The target was a class I SAM-dependent methyltransferase from Verrucomicrobiae, possibly a single domain of it: MLKNKVFICDTYHHFELPKNALASLSKALRADGEIILVDFKREEGASSDWIMNHVRAGESVFCREIESAGFEKTASYDILKDNYMVRFRKK

The starting design was an 85-residue minibinder: MKPKFVIILPNTPKAKKLAKKMIKLAKKKYSEEEKPDVPVFFINFKKEVDEDELEEVLEEFKNPEKKLSKKDKKLIKIFKKFILN

Computed backbone of the complex, before any changes:
């Protein structure tokens, strides 16, 4: 089986029109394609002012955006100090 | 048909160094039968550059042989484990 994956690192939070970007990625990915997202943890009251002012939203919001675009979350990992990592499969 | 690994990173000197390493690893792993297609997209920020970030970028430019950060080493491990496999 041919591997077909997208690795988005420290960049997704810059997508101001994520629906459009995700639609393009979905068209480029085969039916078994995957997205691996690494982005900054963001929690009000705990995250730095830089994160709160720079990063548009946290993991839960971004996961919902990706799932709404026709992807399914398959795993979540906590292996980075200041980042989360989430794996998605194209539905 | 070749494997395809799309990499999307910030447009910074650090990210470009990381991407070079990732491409090299991908080509090394698959070079015998199927060369992978590894397009890399560097996304520009729409934020003001603060002086501390500018100073960090300039320091990296002066010292191009600087070791990968702890995070970058972990990102290489993630790429090998979850992207290339």
């Amino acid at each position: 089986m041919l591997k077909n994956k997208v690795f988005i690192c420290d960049t997704y939070h810059h997508f101001e029109l994520p629906k459009n970007a995700l639609a393009s990625l979905s068209k480029a990915l085969r039916a078994d394609g995957e997205i691996i997202l690494v982005d900054f943890k963001r929690e009000e009251g705990a995250s730095s002012d830089w994160i709160m002012n720079h990063v548009r939203a946290g993991e839960s919001v971004f996961c919902r955006e990706i799932e709404s675009a026709g992807f399914e979350k398959t795993a979540s990992y906590d292996i980075l100090k200041d980042n989360y990592m989430v794996r998605f499969r194209k539905k | 048909m070749k494997p395809k690994f799309v990499i999307i990173l910030p447009n910074t000197p650090k990210a470009k160094k990381l991407a070079k390493k990732m491409i090299k690893l991908a080509k090394k792993k698959y070079s015998e039968e199927e060369k992978p297609d590894v397009p890399v997209f560097f996304i520009n920020f729409k934020k003001e550059v603060d002086e501390d970030e500018l100073e960090e970028v300039l320091e990296e430019f002066k010292n191009p042989e600087k070791k990968l950060s702890k995070k970058d080493k972990k990102l290489i491990k993630i790429f090998k484990k979850f992207i290339l496999n």

The site centered on the target's strand from Lys5 to Cys9, which paired with the binder's first strand through backbone hydrogen bonds. Alongside it, the binder's third helix lay across the target's Phe7, Ile36, Tyr77, Ile79, Leu80 and Met85. All structures and binding effects here were computed, not measured. Each candidate was built on the incumbent, the best design so far, and its substitutions were carried forward only if it replaced that incumbent.

## Candidate 1

Changing phenylalanine 5 to glutamine and leucine 9 to tryptophan made predicted affinity fall sharply. In the binder's pairing strand, Phe5 had rested on target Lys3, and Leu9 on target Cys9. The candidate could not be placed reliably, so crowding by the large indole remained only a possibility.

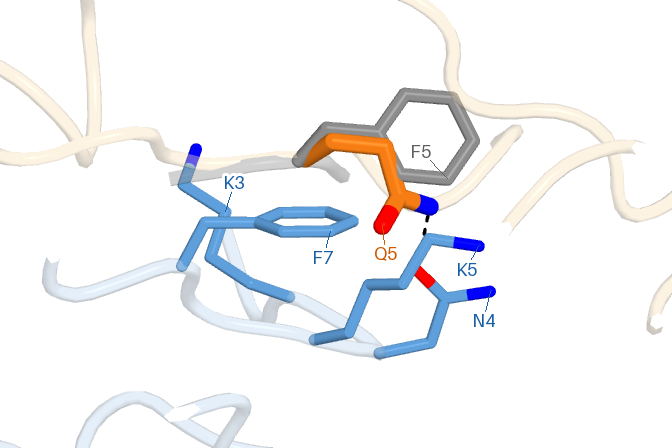
Phenylalanine 5 to glutamine near target Lys3, Asn4 and Lys5, with the old side chain gray, the new one orange and target residues blue. Throughout, dashed lines are the polar contacts of just the one model drawn; only those that persist from model to model count as bonds in the text.

## Candidate 2

Leucine 9 to aspartate, methionine 22 to leucine and phenylalanine 79 to tyrosine gave what was expected to be a much weaker binder. Binder Met22 had contacted target Phe7, which binder Phe79 grazed. No dependable complex emerged, but a charge replacing the nonpolar contact with target Cys9 was a plausible liability.

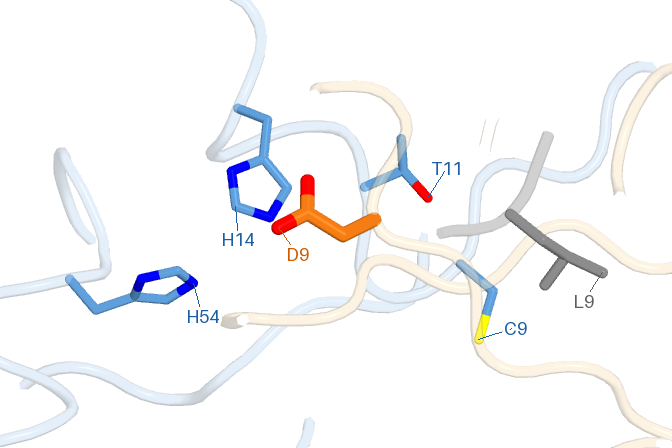
Leucine 9 to aspartate, overlaid on the earlier pose, near target Cys9, Thr11 and His14.

## Candidate 3

With lysine 4 to serine, valine 6 to isoleucine and isoleucine 8 to phenylalanine, predicted affinity rose, giving a new incumbent. Binder Phe8 kept its strand pairing and its contacts with target Val6 and Ile8, and traded Thr11 for Phe15 and Leu25. Binder Ile6 preserved the valine's contacts, while Ser4 lost the lysine's backbone bonds. The ring's reach into a hydrophobic patch was the likeliest benefit, though it was not tested alone.

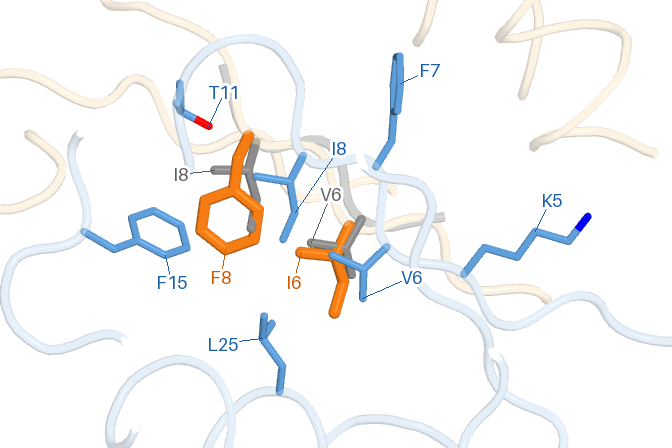
Isoleucine 8 to phenylalanine and valine 6 to isoleucine, with target Val6, Ile8, Phe15 and Leu25.

## Candidate 4

Proline 10 to leucine with isoleucine 83 to glutamine was predicted to be very harmful. Binder Pro10 had met target Asp10 and Thr11, and binder Ile83 had covered target Phe7 and Ile36. The new arrangement was uncertain; losing proline's rigidity or putting an amide on a nonpolar surface could each have mattered.

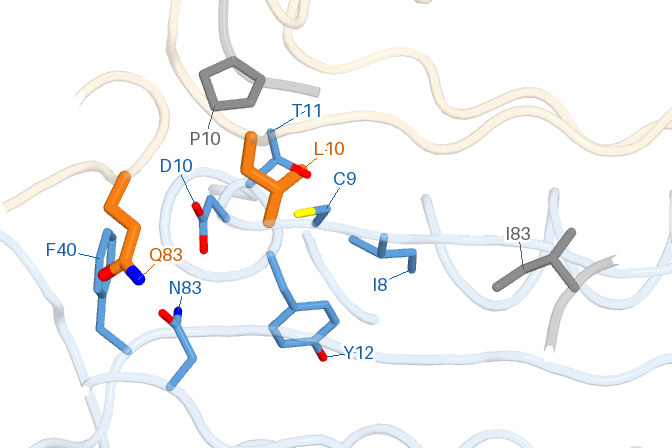
Isoleucine 83 to glutamine and proline 10 to leucine, overlaid on the earlier pose, with target Asp10, Thr11 and Tyr12.

## Candidate 5

Predicted affinity dropped steeply after lysine 2 to leucine and proline 3 to leucine. Neither original residue, in the binder's N-terminal loop, had held a lasting contact in the incumbent. The candidate had no trustworthy placement, and contacts did not explain the loss.

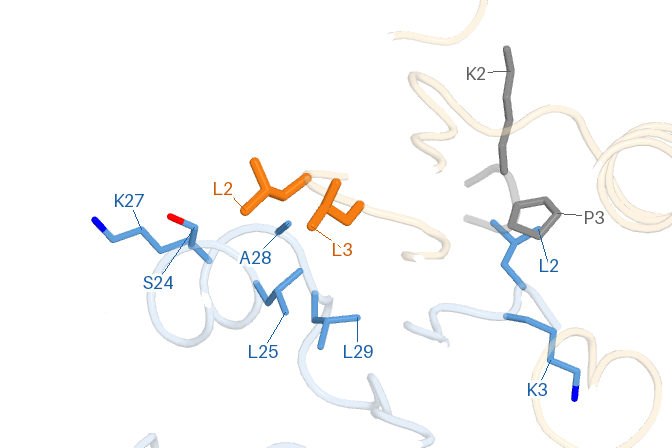
Lysine 2 to leucine and proline 3 to leucine, overlaid on the earlier pose, near target Leu2, Lys3 and Ala28.

## Candidate 6

Phenylalanine 45 to tyrosine, lysine 71 to glutamate and phenylalanine 82 to leucine were together predicted to be severely harmful, leaving the binding mode unresolved. Binder Lys71 had formed a salt bridge with target Asp10, which glutamate would probably repel. Binder Phe82 had covered target Tyr77 and Met85, whereas Phe45 only brushed target His14 and Glu16.

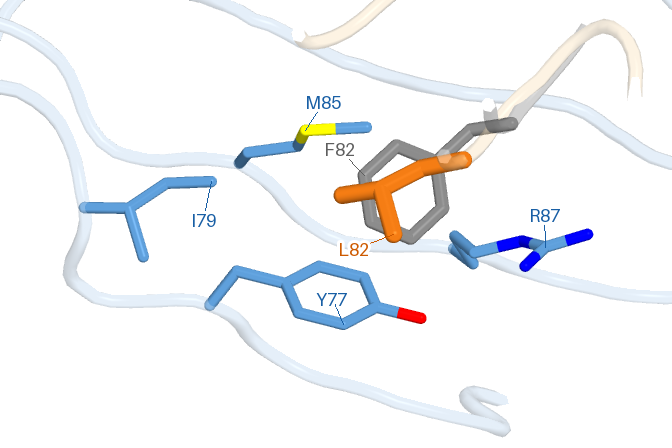
Phenylalanine 82 to leucine beside target Tyr77, Ile79, Met85 and Arg87.

## Candidate 7

Methionine 1 to serine with isoleucine 7 to valine was expected to give a stronger binder and became the incumbent. In the binder's pairing strand, Val7 settled against target Phe7, which isoleucine had only skimmed, perhaps because the shorter branch fitted better. Binder Ser1 gave up a faint contact with target Arg30.

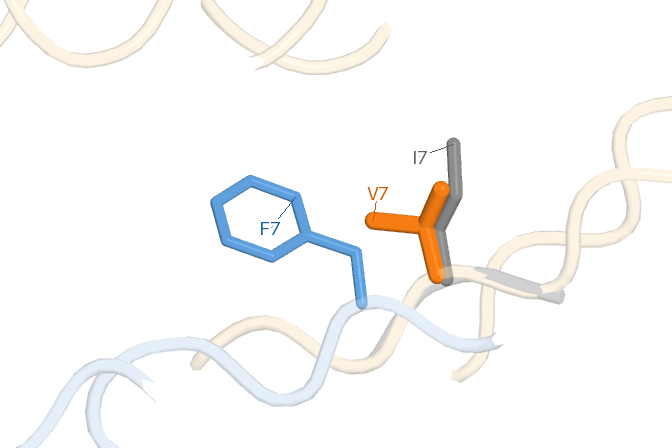
Isoleucine 7 to valine beside target Phe7.

## Candidate 8

Isoleucine 78 to alanine, isoleucine 83 to valine and asparagine 85 to aspartate lowered predicted affinity greatly. Binder Ile78 had bridged target Phe7, Ile79, Leu80 and Met85, a span that alanine could hardly cover. Binder Ile83 had touched target Phe7 and Ile36, and Asn85 had grazed target Lys5. With no credible complex, the cause stayed uncertain.

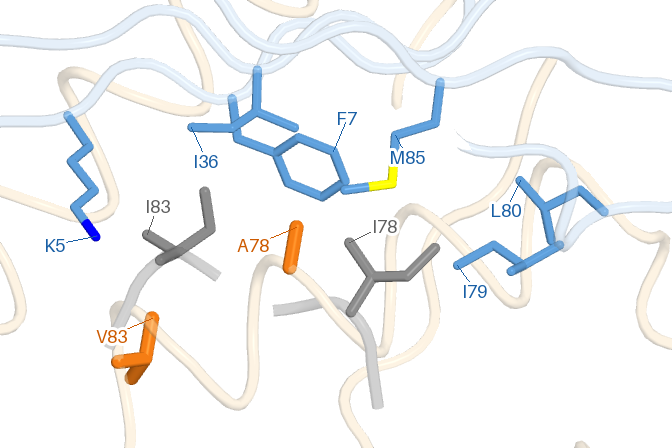
Isoleucine 78 to alanine and isoleucine 83 to valine, overlaid on the earlier pose, with target Phe7, Ile36, Leu80 and Met85.

## Candidate 9

A far weaker binder was expected from serine 4 to asparagine and isoleucine 83 to tryptophan. Binder Ser4 had made a backbone hydrogen bond with target Asn4. The candidate could not be positioned with confidence; tryptophan may have been too bulky for isoleucine's place against target Phe7 and Ile36.

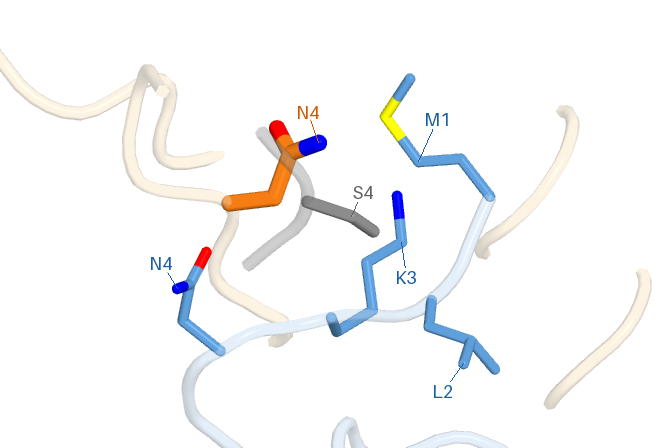
Serine 4 to asparagine near target Met1, Leu2, Lys3 and Asn4.

## Candidate 10

Leucine 54 to lysine with isoleucine 83 to valine raised predicted affinity greatly, and this candidate took over as incumbent. Binder Val83 still touched target Phe7, while position 54, in the second helix, made no lasting contact before or after. The contacts did not account for the gain. Valine's presence here did suggest that the other substitutions lay behind the loss in candidate 8.

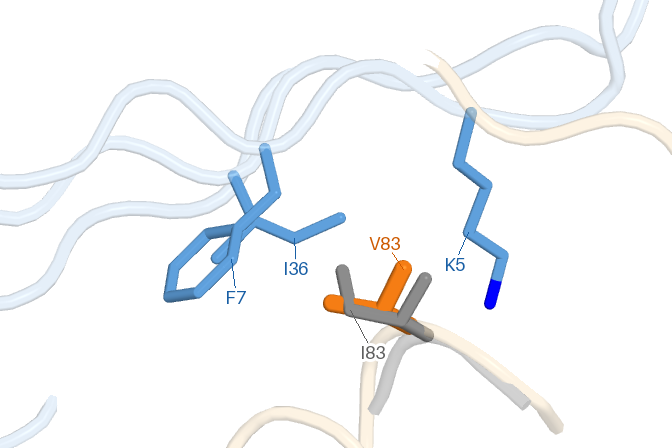
Isoleucine 83 to valine with target Lys5, Phe7 and Ile36.

## Candidate 11

After valine 7 to phenylalanine and phenylalanine 79 to histidine, predicted affinity plunged. Both original binder residues had leaned on target Phe7. No convincing complex remained, possibly because one substitution crowded that ring while the other made its surroundings more polar.

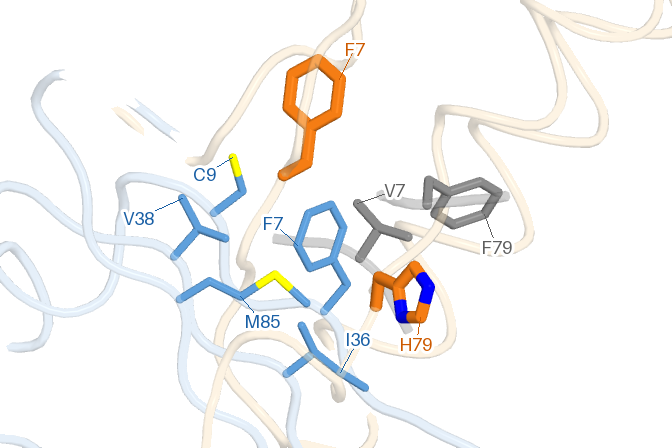
Phenylalanine 79 to histidine and valine 7 to phenylalanine, overlaid on the earlier pose, around target Phe7, Cys9 and Val38.

## Candidate 12

Phenylalanine 45 to tyrosine with glutamate 53 to aspartate was predicted to be harmless, and the incumbent stayed. Binder Tyr45 sat more fully against target His14, while the shorter Asp53 lost the glutamate's hydrogen bond and packing with target Trp50. Tolerance of Tyr45 here pointed to positions 71 and 82 as the likelier trouble in candidate 6.

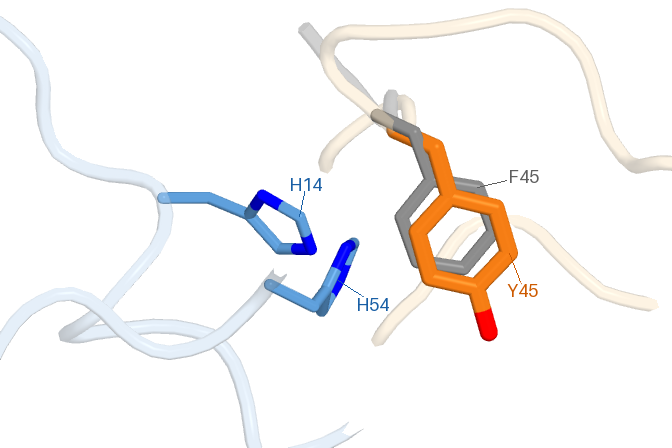
Phenylalanine 45 to tyrosine near target His14 and His54.

## Candidate 13

Lysine 2 to serine, proline 39 to serine and isoleucine 76 to leucine were predicted to be helpful and were carried forward. Binder Ser2 exchanged packing on target Met1 for a light touch on Asn4. Binder position 39 still only grazed target Lys3, and position 76 stayed clear of the target. These contacts offered no explanation for the improvement.

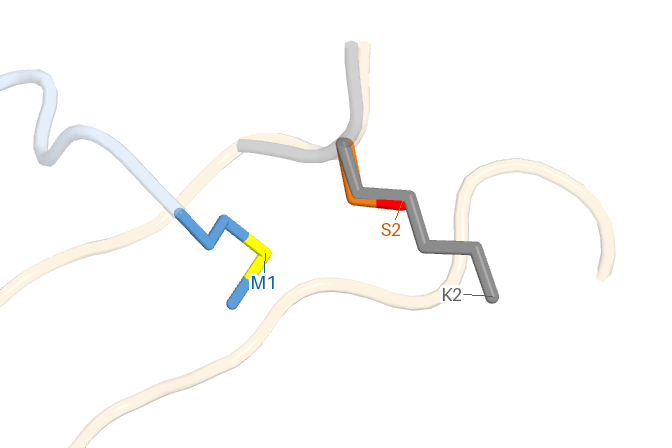
Lysine 2 to serine near target Met1.

## Candidate 14

Predicted affinity held about level with isoleucine 43 to methionine, aspartate 52 to glutamate and phenylalanine 82 to tyrosine, so none was kept. Binder Met43 added target Phe15 to its Thr11 contact, and Glu52 lost a marginal contact with target Trp50. Binder Tyr82 reproduced the packing on target Tyr77 and Met85, suggesting room for a hydroxyl.

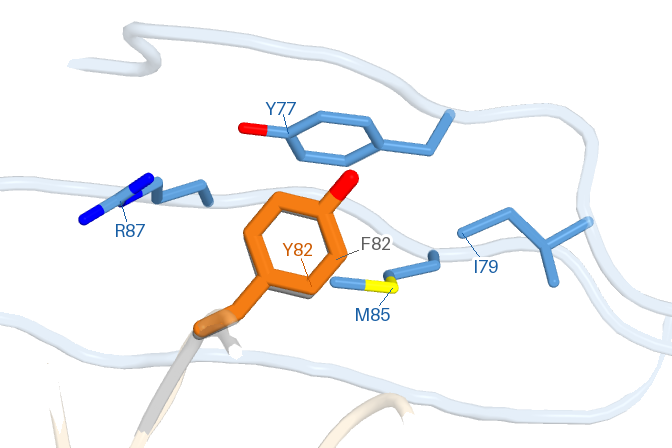
Phenylalanine 82 to tyrosine beside target Tyr77, Ile79, Met85 and Arg87.

## Candidate 15

Lysine 20 to leucine and leucine 25 to alanine were predicted to be neutral, leaving the incumbent in place. Both lay in the binder's first helix and made no persistent target contact in either form.

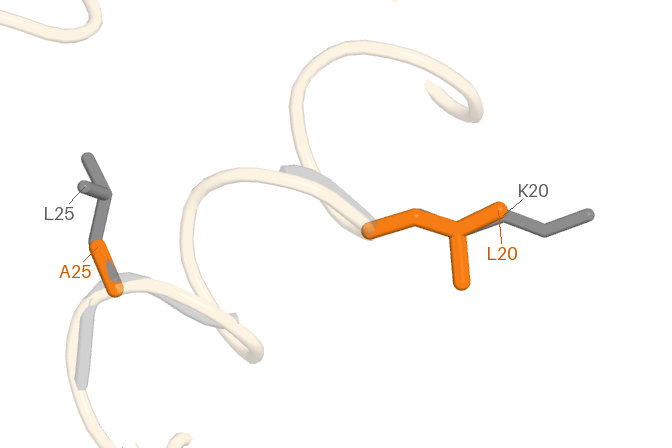
Lysine 20 to leucine and leucine 25 to alanine, with no target residue near enough to draw.

## Candidate 16

Isoleucine 6 to glutamate, leucine 9 to methionine and isoleucine 78 to tyrosine were expected to yield a weaker binder. Binder Glu6 retained the strand pairing but lost packing on target Lys3 and Val6, while Met9 still met target Cys9. Binder Tyr78 gained a hydrogen bond to the backbone of target Ile79 but left Phe7. The lost packing probably outweighed that bond.

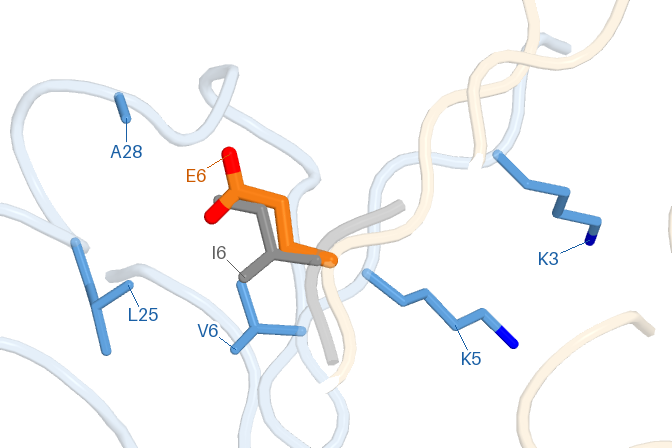
Isoleucine 6 to glutamate among target Lys3, Val6, Leu25 and Ala28.

## Candidate 17

With leucine 75 to tryptophan and isoleucine 78 to leucine, predicted affinity fell. Binder Trp75 extended beyond target Cys9 to Asp10 and Val38, while binder Lys71 lost its bonds to target Asp10 and Asn83, perhaps displaced by the indole. Binder Leu78 no longer reached target Phe7 or Ile79.

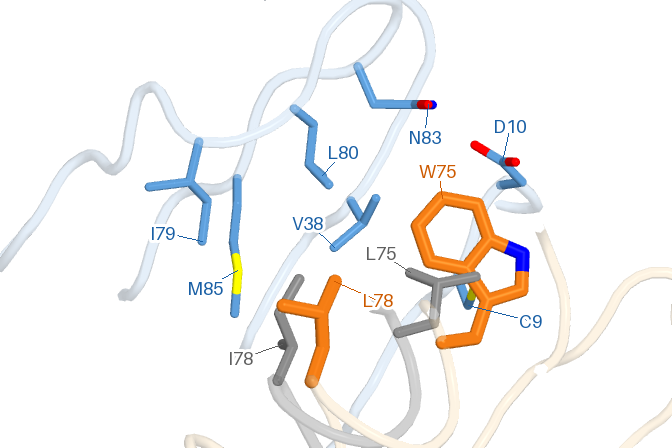
Isoleucine 78 to leucine and leucine 75 to tryptophan, with target Cys9, Asp10, Val38, Leu80 and Met85.

## Candidate 18

Isoleucine 43 to alanine with proline 64 to isoleucine was predicted to be strongly harmful. Binder Ala43 still touched target Thr11, and loop position 64 remained away from the target. Contacts left the loss unexplained, although either substitution might have unsettled the binder's fold.

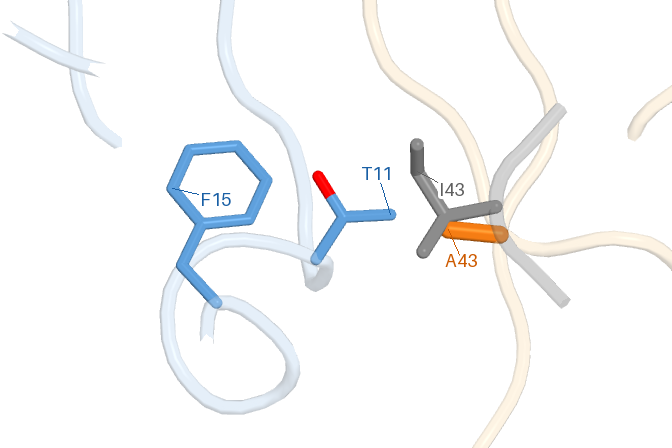
Isoleucine 43 to alanine near target Thr11 and Phe15.

## What the target wanted

The best design overall was candidate 13, which combined the substitutions of candidates 3, 7, 10 and 13. It had a confidently modelled interface and was expected to bind far more strongly than the start: SSPSFIVFLPNTPKAKKLAKKMIKLAKKKYSEEEKPDVSVFFINFKKEVDEDEKEEVLEEFKNPEKKLSKKDKKLLKIFKKFVLN

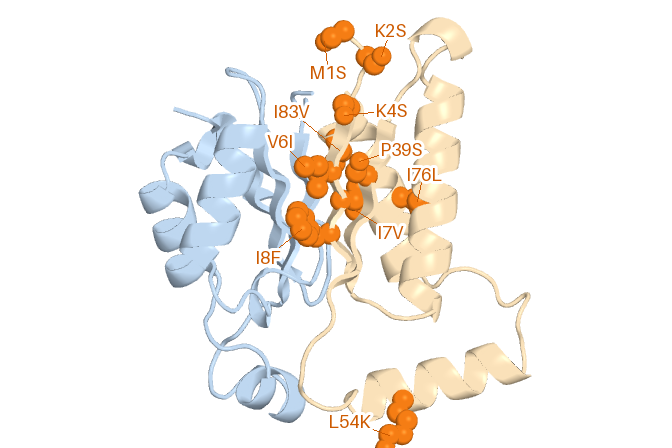
The final complex, with the target pale blue, the binder pale orange and side chains differing from the start as orange spheres.

Because substitutions always came in groups, preferences at single positions remained inferences. The predictions favored a binder strand paired with target Lys5 to Cys9, carrying a branched nonpolar residue at 6, a compact valine at 7, leucine at 9 and a phenylalanine at 8 that reached target Phe15 and Leu25.

They also favored a close nonpolar enclosure of target Phe7 by binder Val7, Met22, Ile78, Phe79 and Val83. An aromatic ring at binder position 82 suited target Tyr77 and Met85, and lysine at 71 complemented target Asp10.

The choices to avoid, judging from their presence in candidates with lower predicted affinity, were charge at binder positions 6 and 9, an acid at 71, polar groups at 79 and 83, large rings at 7, 9, 75 and 83, and replacements for Ile78.